Side-chain replacements in a nanobody against an HNH domain-containing protein

The starting design is a nanobody that sits against an HNH domain-containing protein from Armatimonadota, using its CDR loops and part of its framework. All structures and binding outcomes here come from computation, not experiment.

Target sequence: MPSRRRALCVYCGSSEDITVDHVVPLSRAREFRIRRSILDNPSNRVPCCRACNAEKGNMHPRQWLEAHPEYRRRLVASAKYLSDTVRRIAGLD

Starting nanobody: DVQLVESGGGLVQAGGSLRLSCAASGFTFDDYAVYWGRQAPGKGREWVSGIDEDGEQTAYASSVKGRFTISRDNAKNTLYLQMNNLKPEDTALYYCVKDNPDGRGYYGDLDAYYYWGQGTQVTVSS

A model of the two together, with the target as the first chain:
Amino acid sequence: MPSRRRALCVYCGSSEDITVDHVVPLSRAREFRIRRSILDNPSNRVPCCRACNAEKGNMHPRQWLEAHPEYRRRLVASAKYLSDTVRRIAGLD
Amino acid sequence: DVQLVESGGGLVQAGGSLRLSCAASGFTFDDYAVYWGRQAPGKGREWVSGIDEDGEQTAYASSVKGRFTISRDNAKNTLYLQMNNLKPEDTALYYCVKDNPDGRGYYGDLDAYYYWGQGTQVTVSS
Repeated sequence: MPSRRRALCVYCGSSEDITVDHVVPLSRAREFRIRRSILDNPSNRVPCCRACNAEKGNMHPRQWLEAHPEYRRRLVASAKYLSDTVRRIAGLD
Repeated sequence: DVQLVESGGGLVQAGGSLRLSCAASGFTFDDYAVYWGRQAPGKGREWVSGIDEDGEQTAYASSVKGRFTISRDNAKNTLYLQMNNLKPEDTALYYCVKDNPDGRGYYGDLDAYYYWGQGTQVTVSS
């Protein structure tokens, strides 16, 4: 990605303690009947500050984004590379 | 030694179709998911599509969903990408990549994957 410089949290916009979040948590792959390899790749990864990552945990991504309309809006605007599978599960299609 | 050899690229008019192949050797092909990635001129490598080990599940980038179809033939150790309704923005060097279970790489970026083929050029003219 051309924006490999300082990343911002896709949810809250913070620049502090940026980690990688899987939008669809890998721990839920069996629940969704999705093979881990379909989720464990760059098409499911977003920059995420430690605080948002901790709050989200392994929460269902649809529930997480419905509870935070501002996070959903920012995610949609900045992470257009998410796969069709990720978008369907997270309610972004 | 792990080898991935792409073929089937070429010059095609917008609206046209191409079928890419990737011949794999040097590993147990059906133990791994495989992906297609692409790199447009002056840009980073993008994940395009993926298929799981036995070919049951697939996923696509939104930009190609409905136009591209990934498939694999485990008996022939070959990965395919059927590309229909091609657009000028599909112009890129296309790579097949072997799954990296550690999942390294940046967001939407395939640079951290271990095994890249040489690529096959797809050029779509308007």

Numbering runs sequentially along each chain, not by an antibody scheme. In CDR2, binder E53 and D54 form salt bridges with target R35. Framework residues Y60 and K65 hold target D84, and S62 hydrogen-bonds to target R87. CDR3 lies over target P42, with binder Y107 reaching the surface around target V46, P47 and Y81. Each round alters the reference, the best design so far, and is compared with it.

The first round combines Y35F, Y106R and Y107L. In CDR1, Y35 hydrogen-bonds to the target S37 backbone and touches N41. In CDR3, Y106 rests on target R4, and Y107 on target V20, R45, V46, P47 and Y81. The predicted effect on binding is detrimental. The pose shifts: F35 keeps only target N41, R106 finds no lasting partner, and L107 merely grazes target V20. Losing a hydroxyl and a broad aromatic face may both contribute.

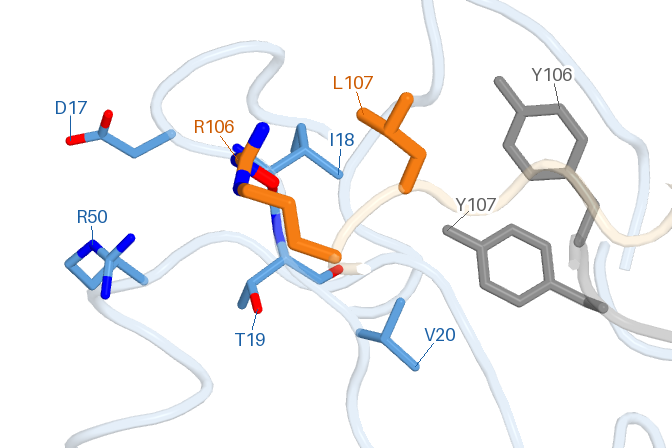
Y107L and Y106R near target I18, T19 and V20, with the old binder overlaid on the new pose, old side chains gray, new ones orange and target residues blue. Each close-up shows one of several predicted models, with close polar atoms joined by dashes; the text counts only contacts that most of the models share.

Next come I51F and D52S in CDR2, where I51 brushes target I38 and D52 lies against target R35 and I38. The modelled grip neither tightens nor loosens, and the reference stays. Both new residues keep these contacts. The charge at binder 52 seems dispensable, perhaps because E53 and D54 already pair with the arginine.

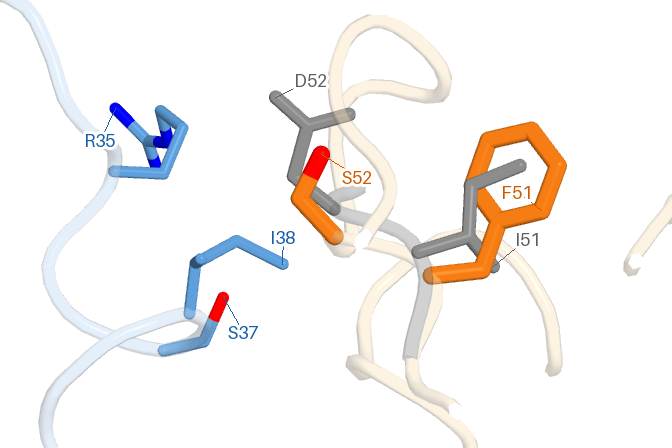
D52S and I51F beside target R35, S37 and I38.

G105L and Y107N replace a CDR3 glycine that skims target R45 and the tyrosine spanning target V20 to Y81. This variant is predicted to bind less avidly than the reference. In a shifted pose, L105 reaches target V20, but N107 makes no stable contact. A small amide is probably a poor substitute for a ring on this largely nonpolar surface.

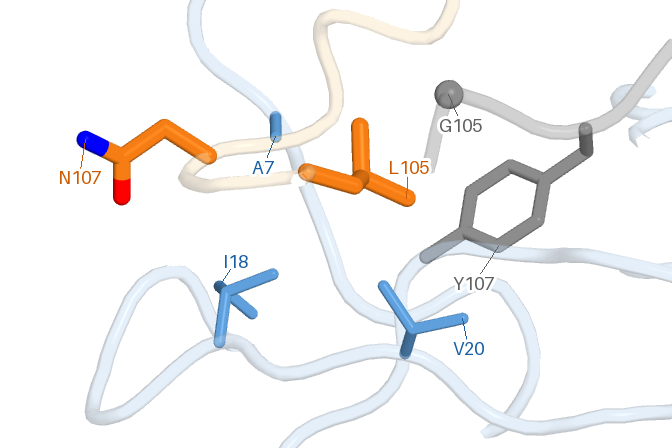
Y107N and G105L near target A7, I18 and V20, with the old binder overlaid on the new pose.

Another round joins D99E, G103Q and Y107F in CDR3. D99 grazes target S37, G103 has no regular partner, and Y107 covers its broad patch. The computed call is worse. E99 gains a salt bridge with target R45 and Q103 stays free, but F107 touches only target P42 and Y81, and the backbone hydrogen bond from binder G108 to target P42 disappears. A ring alone may not suffice to seat the loop.

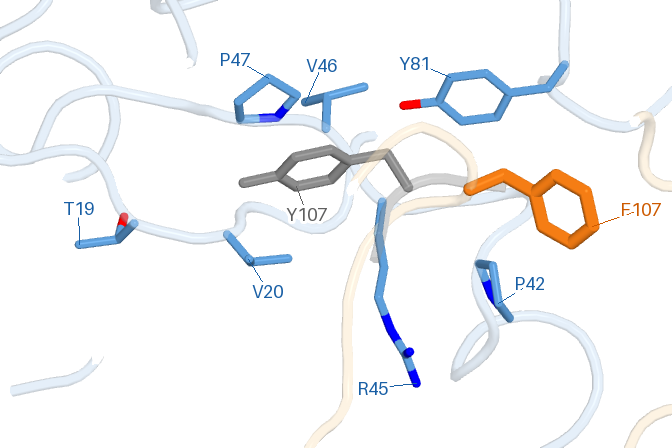
Y107F among target V20, P42, R45, V46, P47 and Y81.

I51L and G108R alter the isoleucine near target I38 and the glycine bonded to the target P42 backbone. With them, the predicted hold loosens greatly. No reliable pose emerges, so the new contacts are unknown. Position 51 accepted phenylalanine earlier, which casts suspicion on putting a long side chain where the backbones meet.

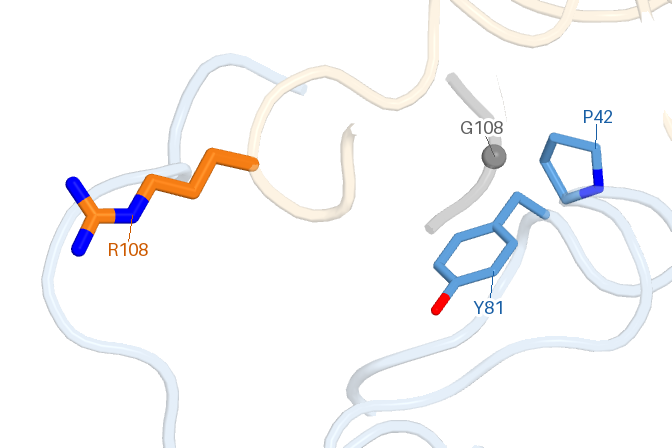
G108R near target P42 and Y81, overlaid on the reference pose.

Y35H, Y106F and L110F change the binder residues that meet target S37 and N41, R4, and P42, respectively. According to the structural model, they sharply decrease binding. H35 loses the hydrogen bond and F106 has no lasting contact. F110 moves onto target R45, V46, P47 and Y81, while binder G108 loses its backbone bond. The larger ring may be competing with binder Y107 for that surface.

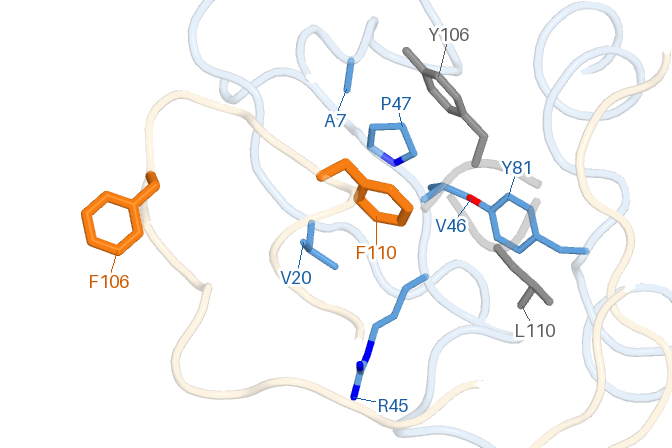
L110F and Y106F near target V20, R45, V46, P47 and Y81, with the old binder overlaid on the new pose.

P101V and G103S replace CDR3 residues that have no consistent target contact. Their predicted effect is unfavorable. V101 stays free and S103 just reaches target R45, while binder Y106, Y107 and Y113 lose target R4, R45 and P42, respectively. Proline and glycine have unusual backbone preferences, so they may help shape the loop.

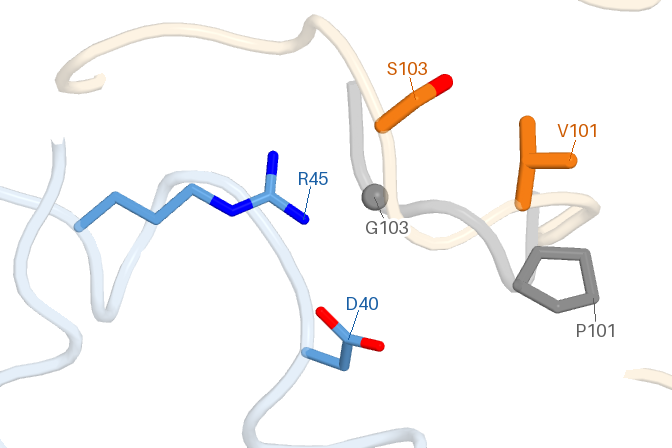
G103S and P101V near target D40 and R45.

Y35D, G50D and G105F replace the tyrosine bonded to target S37 and glycines that lightly touch target I38 and R45. The modelled grip loosens drastically, and the binder cannot be placed with confidence. Acids near target I38 and D40 might suffer burial or repulsion, but no single replacement can be blamed.

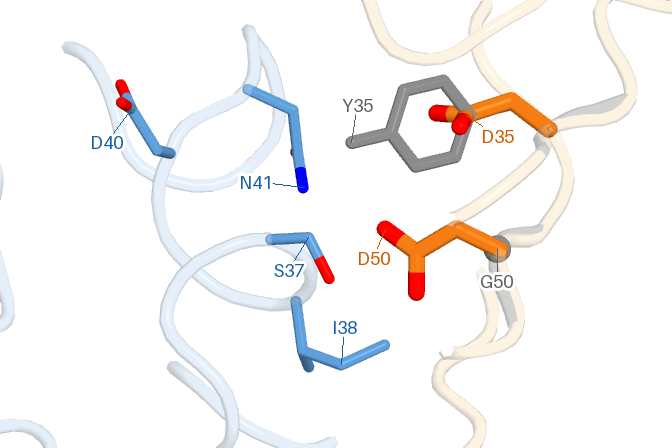
Y35D and G50D near target S37, I38, D40 and N41, overlaid on the reference pose.

L110I, D111Q and Y113W fall late in CDR3, where L110 and Y113 rest on target P42 and D111 has no fixed partner. The variant is expected to bind less avidly. W113 keeps the proline, but I110 loses it, Q111 adds nothing, and binder G108 loses its backbone bond. Isoleucine branches closer to the backbone than leucine and may fit less well here.

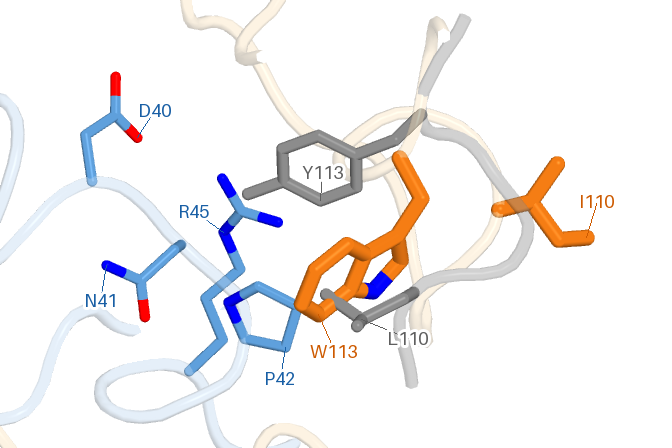
Y113W and L110I near target N41, P42 and R45.

The next replacements are D54A, A59K and P101N. D54 pairs with target R35, A59 lightly touches target I38, S83, D84 and T85, and P101 stands free. The computed call is far worse, with no trustworthy pose. Removing a salt bridge, crowding a small site and freeing the loop are all plausible causes.

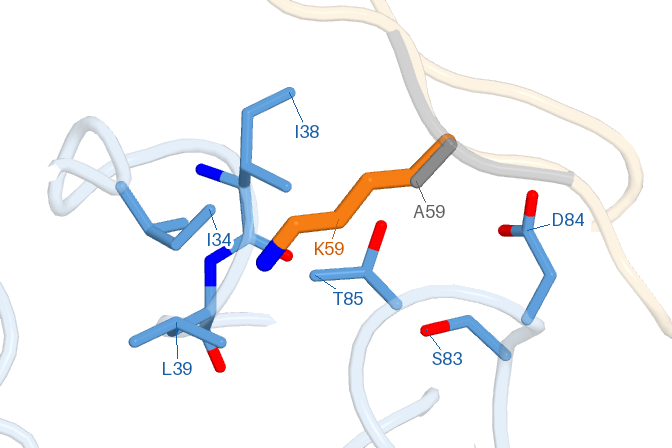
A59K near target I38, S83, D84 and T85, overlaid on the reference pose.

Q57W accompanies G108M. In CDR2, Q57 hydrogen-bonds to the backbone of target R33 and R35 and lies along I34, while G108 bonds to target P42. The predicted hold weakens severely, and the model settles on no dependable arrangement. Tryptophan cannot reproduce the amide's bonding, and methionine, like arginine, may be too bulky at 108.

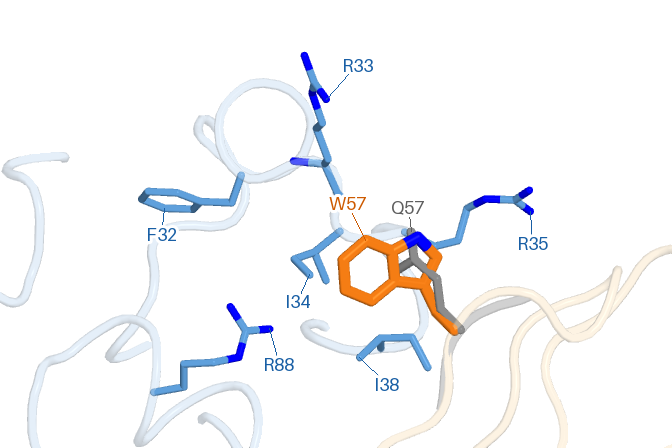
Q57W near target R33, I34 and R35, overlaid on the reference pose.

A59S and R104F change the alanine near target I38 and S83 to T85, and a CDR3 arginine without a lasting partner. In the model, they greatly decrease binding. S59 keeps the same light contacts and F104 gains none, yet binder Y60 stops resting on target D84, and binder G108 and Y113 release target P42. Contacts at the replaced positions do not explain this.

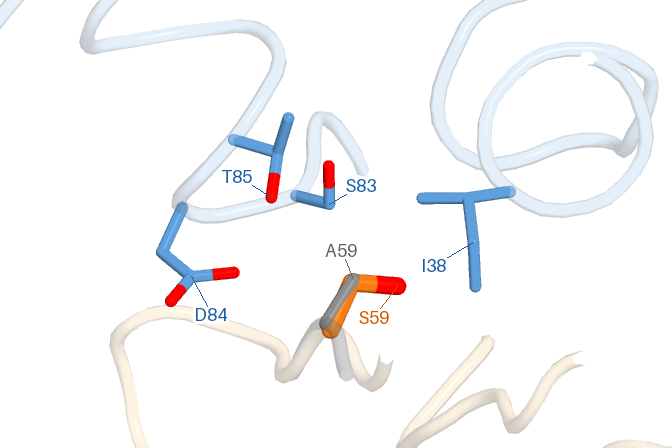
A59S beside target I38, S83, D84 and T85.

Y106H and D109L replace the tyrosine on target R4 and a CDR3 aspartate that grazes target M1 and P42. The predicted effect is favorable, and the variant becomes the reference. H106 now lies against target V20 and L109 brushes target P42, although binder Y113 loses that proline. The ring's new position or the removal of a charge beside a nonpolar residue could account for the gain.

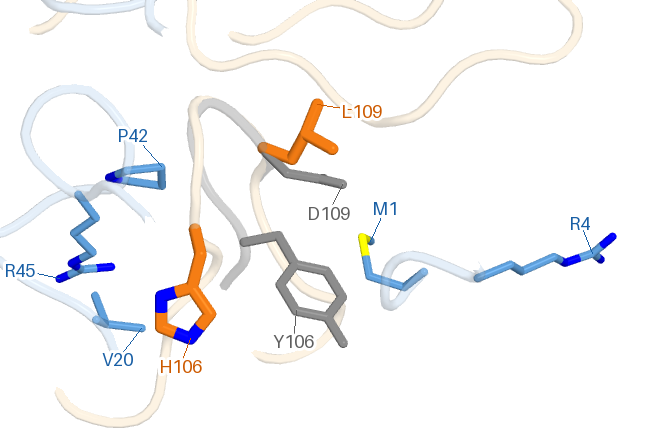
Y106H and D109L near target R4, V20 and P42.

G50Y and R104Y follow. G50 skims target I38, and in this reference the R104 backbone hydrogen-bonds to target R45. The modelled grip slackens greatly, leaving no credible pose. Both positions have now fared badly with two different substitutes, suggesting little room at 50 or a structural role for 104, though neither is tested alone.

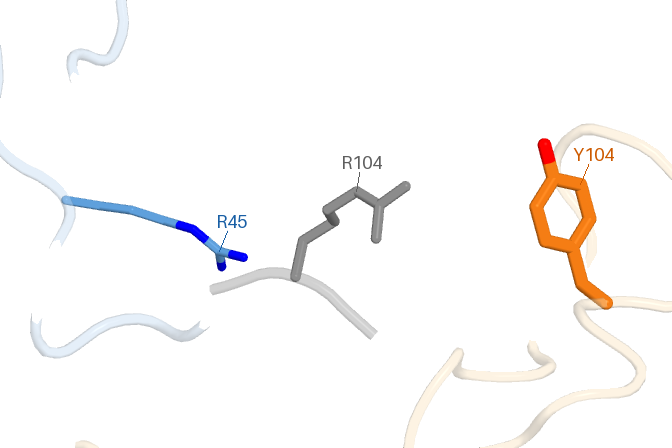
R104Y near target R45, overlaid on the reference pose.

V34I, H106Y and A112G are tried together. H106 rests on target V20, while V34 in CDR1 and A112 in CDR3 have no regular target contact. The variant is predicted to bind more avidly and becomes the reference, retaining L109. The restored Y106 touches both target V20 and R45, while I34 and G112 still make no stable contact. The larger ring may bridge the two target residues better, or the other replacements may adjust the loops.

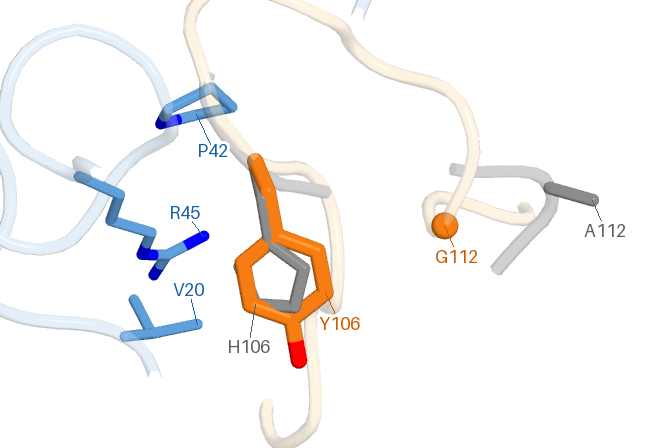
H106Y and A112G near target V20, P42 and R45.

G103Y, G105Y and Y106F all lie near target R45. G103 grazes it, G105 hydrogen-bonds to it through the backbone, and Y106 spans it and target V20. The computed call is far worse. Y103 has no partner, Y105 takes up target V20, and F106 only skims target P42 and R45. Binder Y107 also loses its backbone bond to target R45, suggesting that the added rings distort the loop.

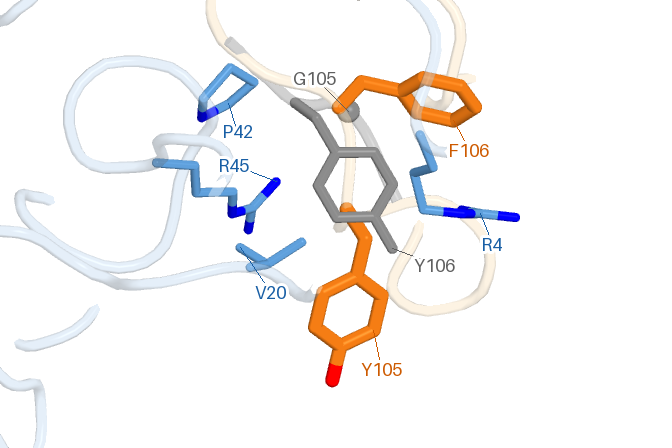
Y106F and G105Y near target V20, P42 and R45.

The best design overall comes from the V34I, H106Y and A112G round. It differs from the start by V34I, D109L and A112G, and is predicted to bind far better, with a confidently modelled interface. None of the three is a major contact, so they may act by reseating CDR3.

Final nanobody: DVQLVESGGGLVQAGGSLRLSCAASGFTFDDYAIYWGRQAPGKGREWVSGIDEDGEQTAYASSVKGRFTISRDNAKNTLYLQMNNLKPEDTALYYCVKDNPDGRGYYGLLDGYYYWGQGTQVTVSS

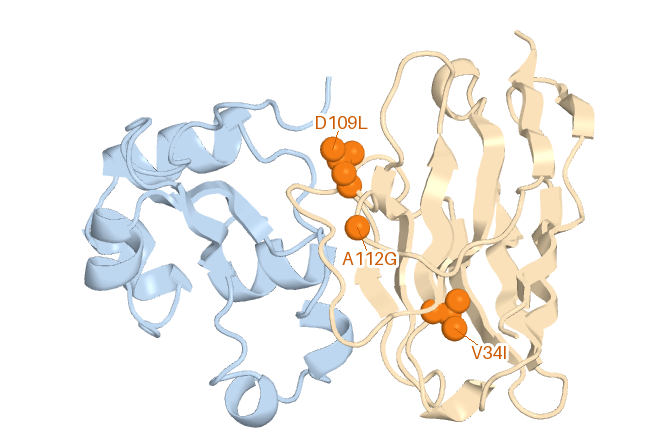
The final complex, with the target pale blue, the binder pale orange and side chains that differ from the start as orange spheres.

The predictions favor a binder whose CDR3 backbone lies close to the target, with G105 and Y107 hydrogen-bonded to target R45 and G108 to target P42. Every posed variant that loses the G108 bond fares worse. Around these bonds, the favored side chains are tyrosine at binder 106 for target V20 and R45, tyrosine at 107 for target V46, P47 and Y81, and leucine at 110 and a ring at 113 for target P42. Leucine also appears acceptable at 109.

Elsewhere, the preferred design offers binder Y35 to target N41, acids at 53 and 54 to target R35, and the Q57 amide to the neighboring target backbone. Framework W47, Y60, S62 and K65 cover target S43, S83, D84 and R87, while binder 51 and 52 tolerate some change. Since replacements always come in groups, the cautions are inferences: the predictions disfavor enlarging binder G50, A59, G103, G105 or G108, replacing Y35, P101 or Y107, and placing an aromatic ring at 104.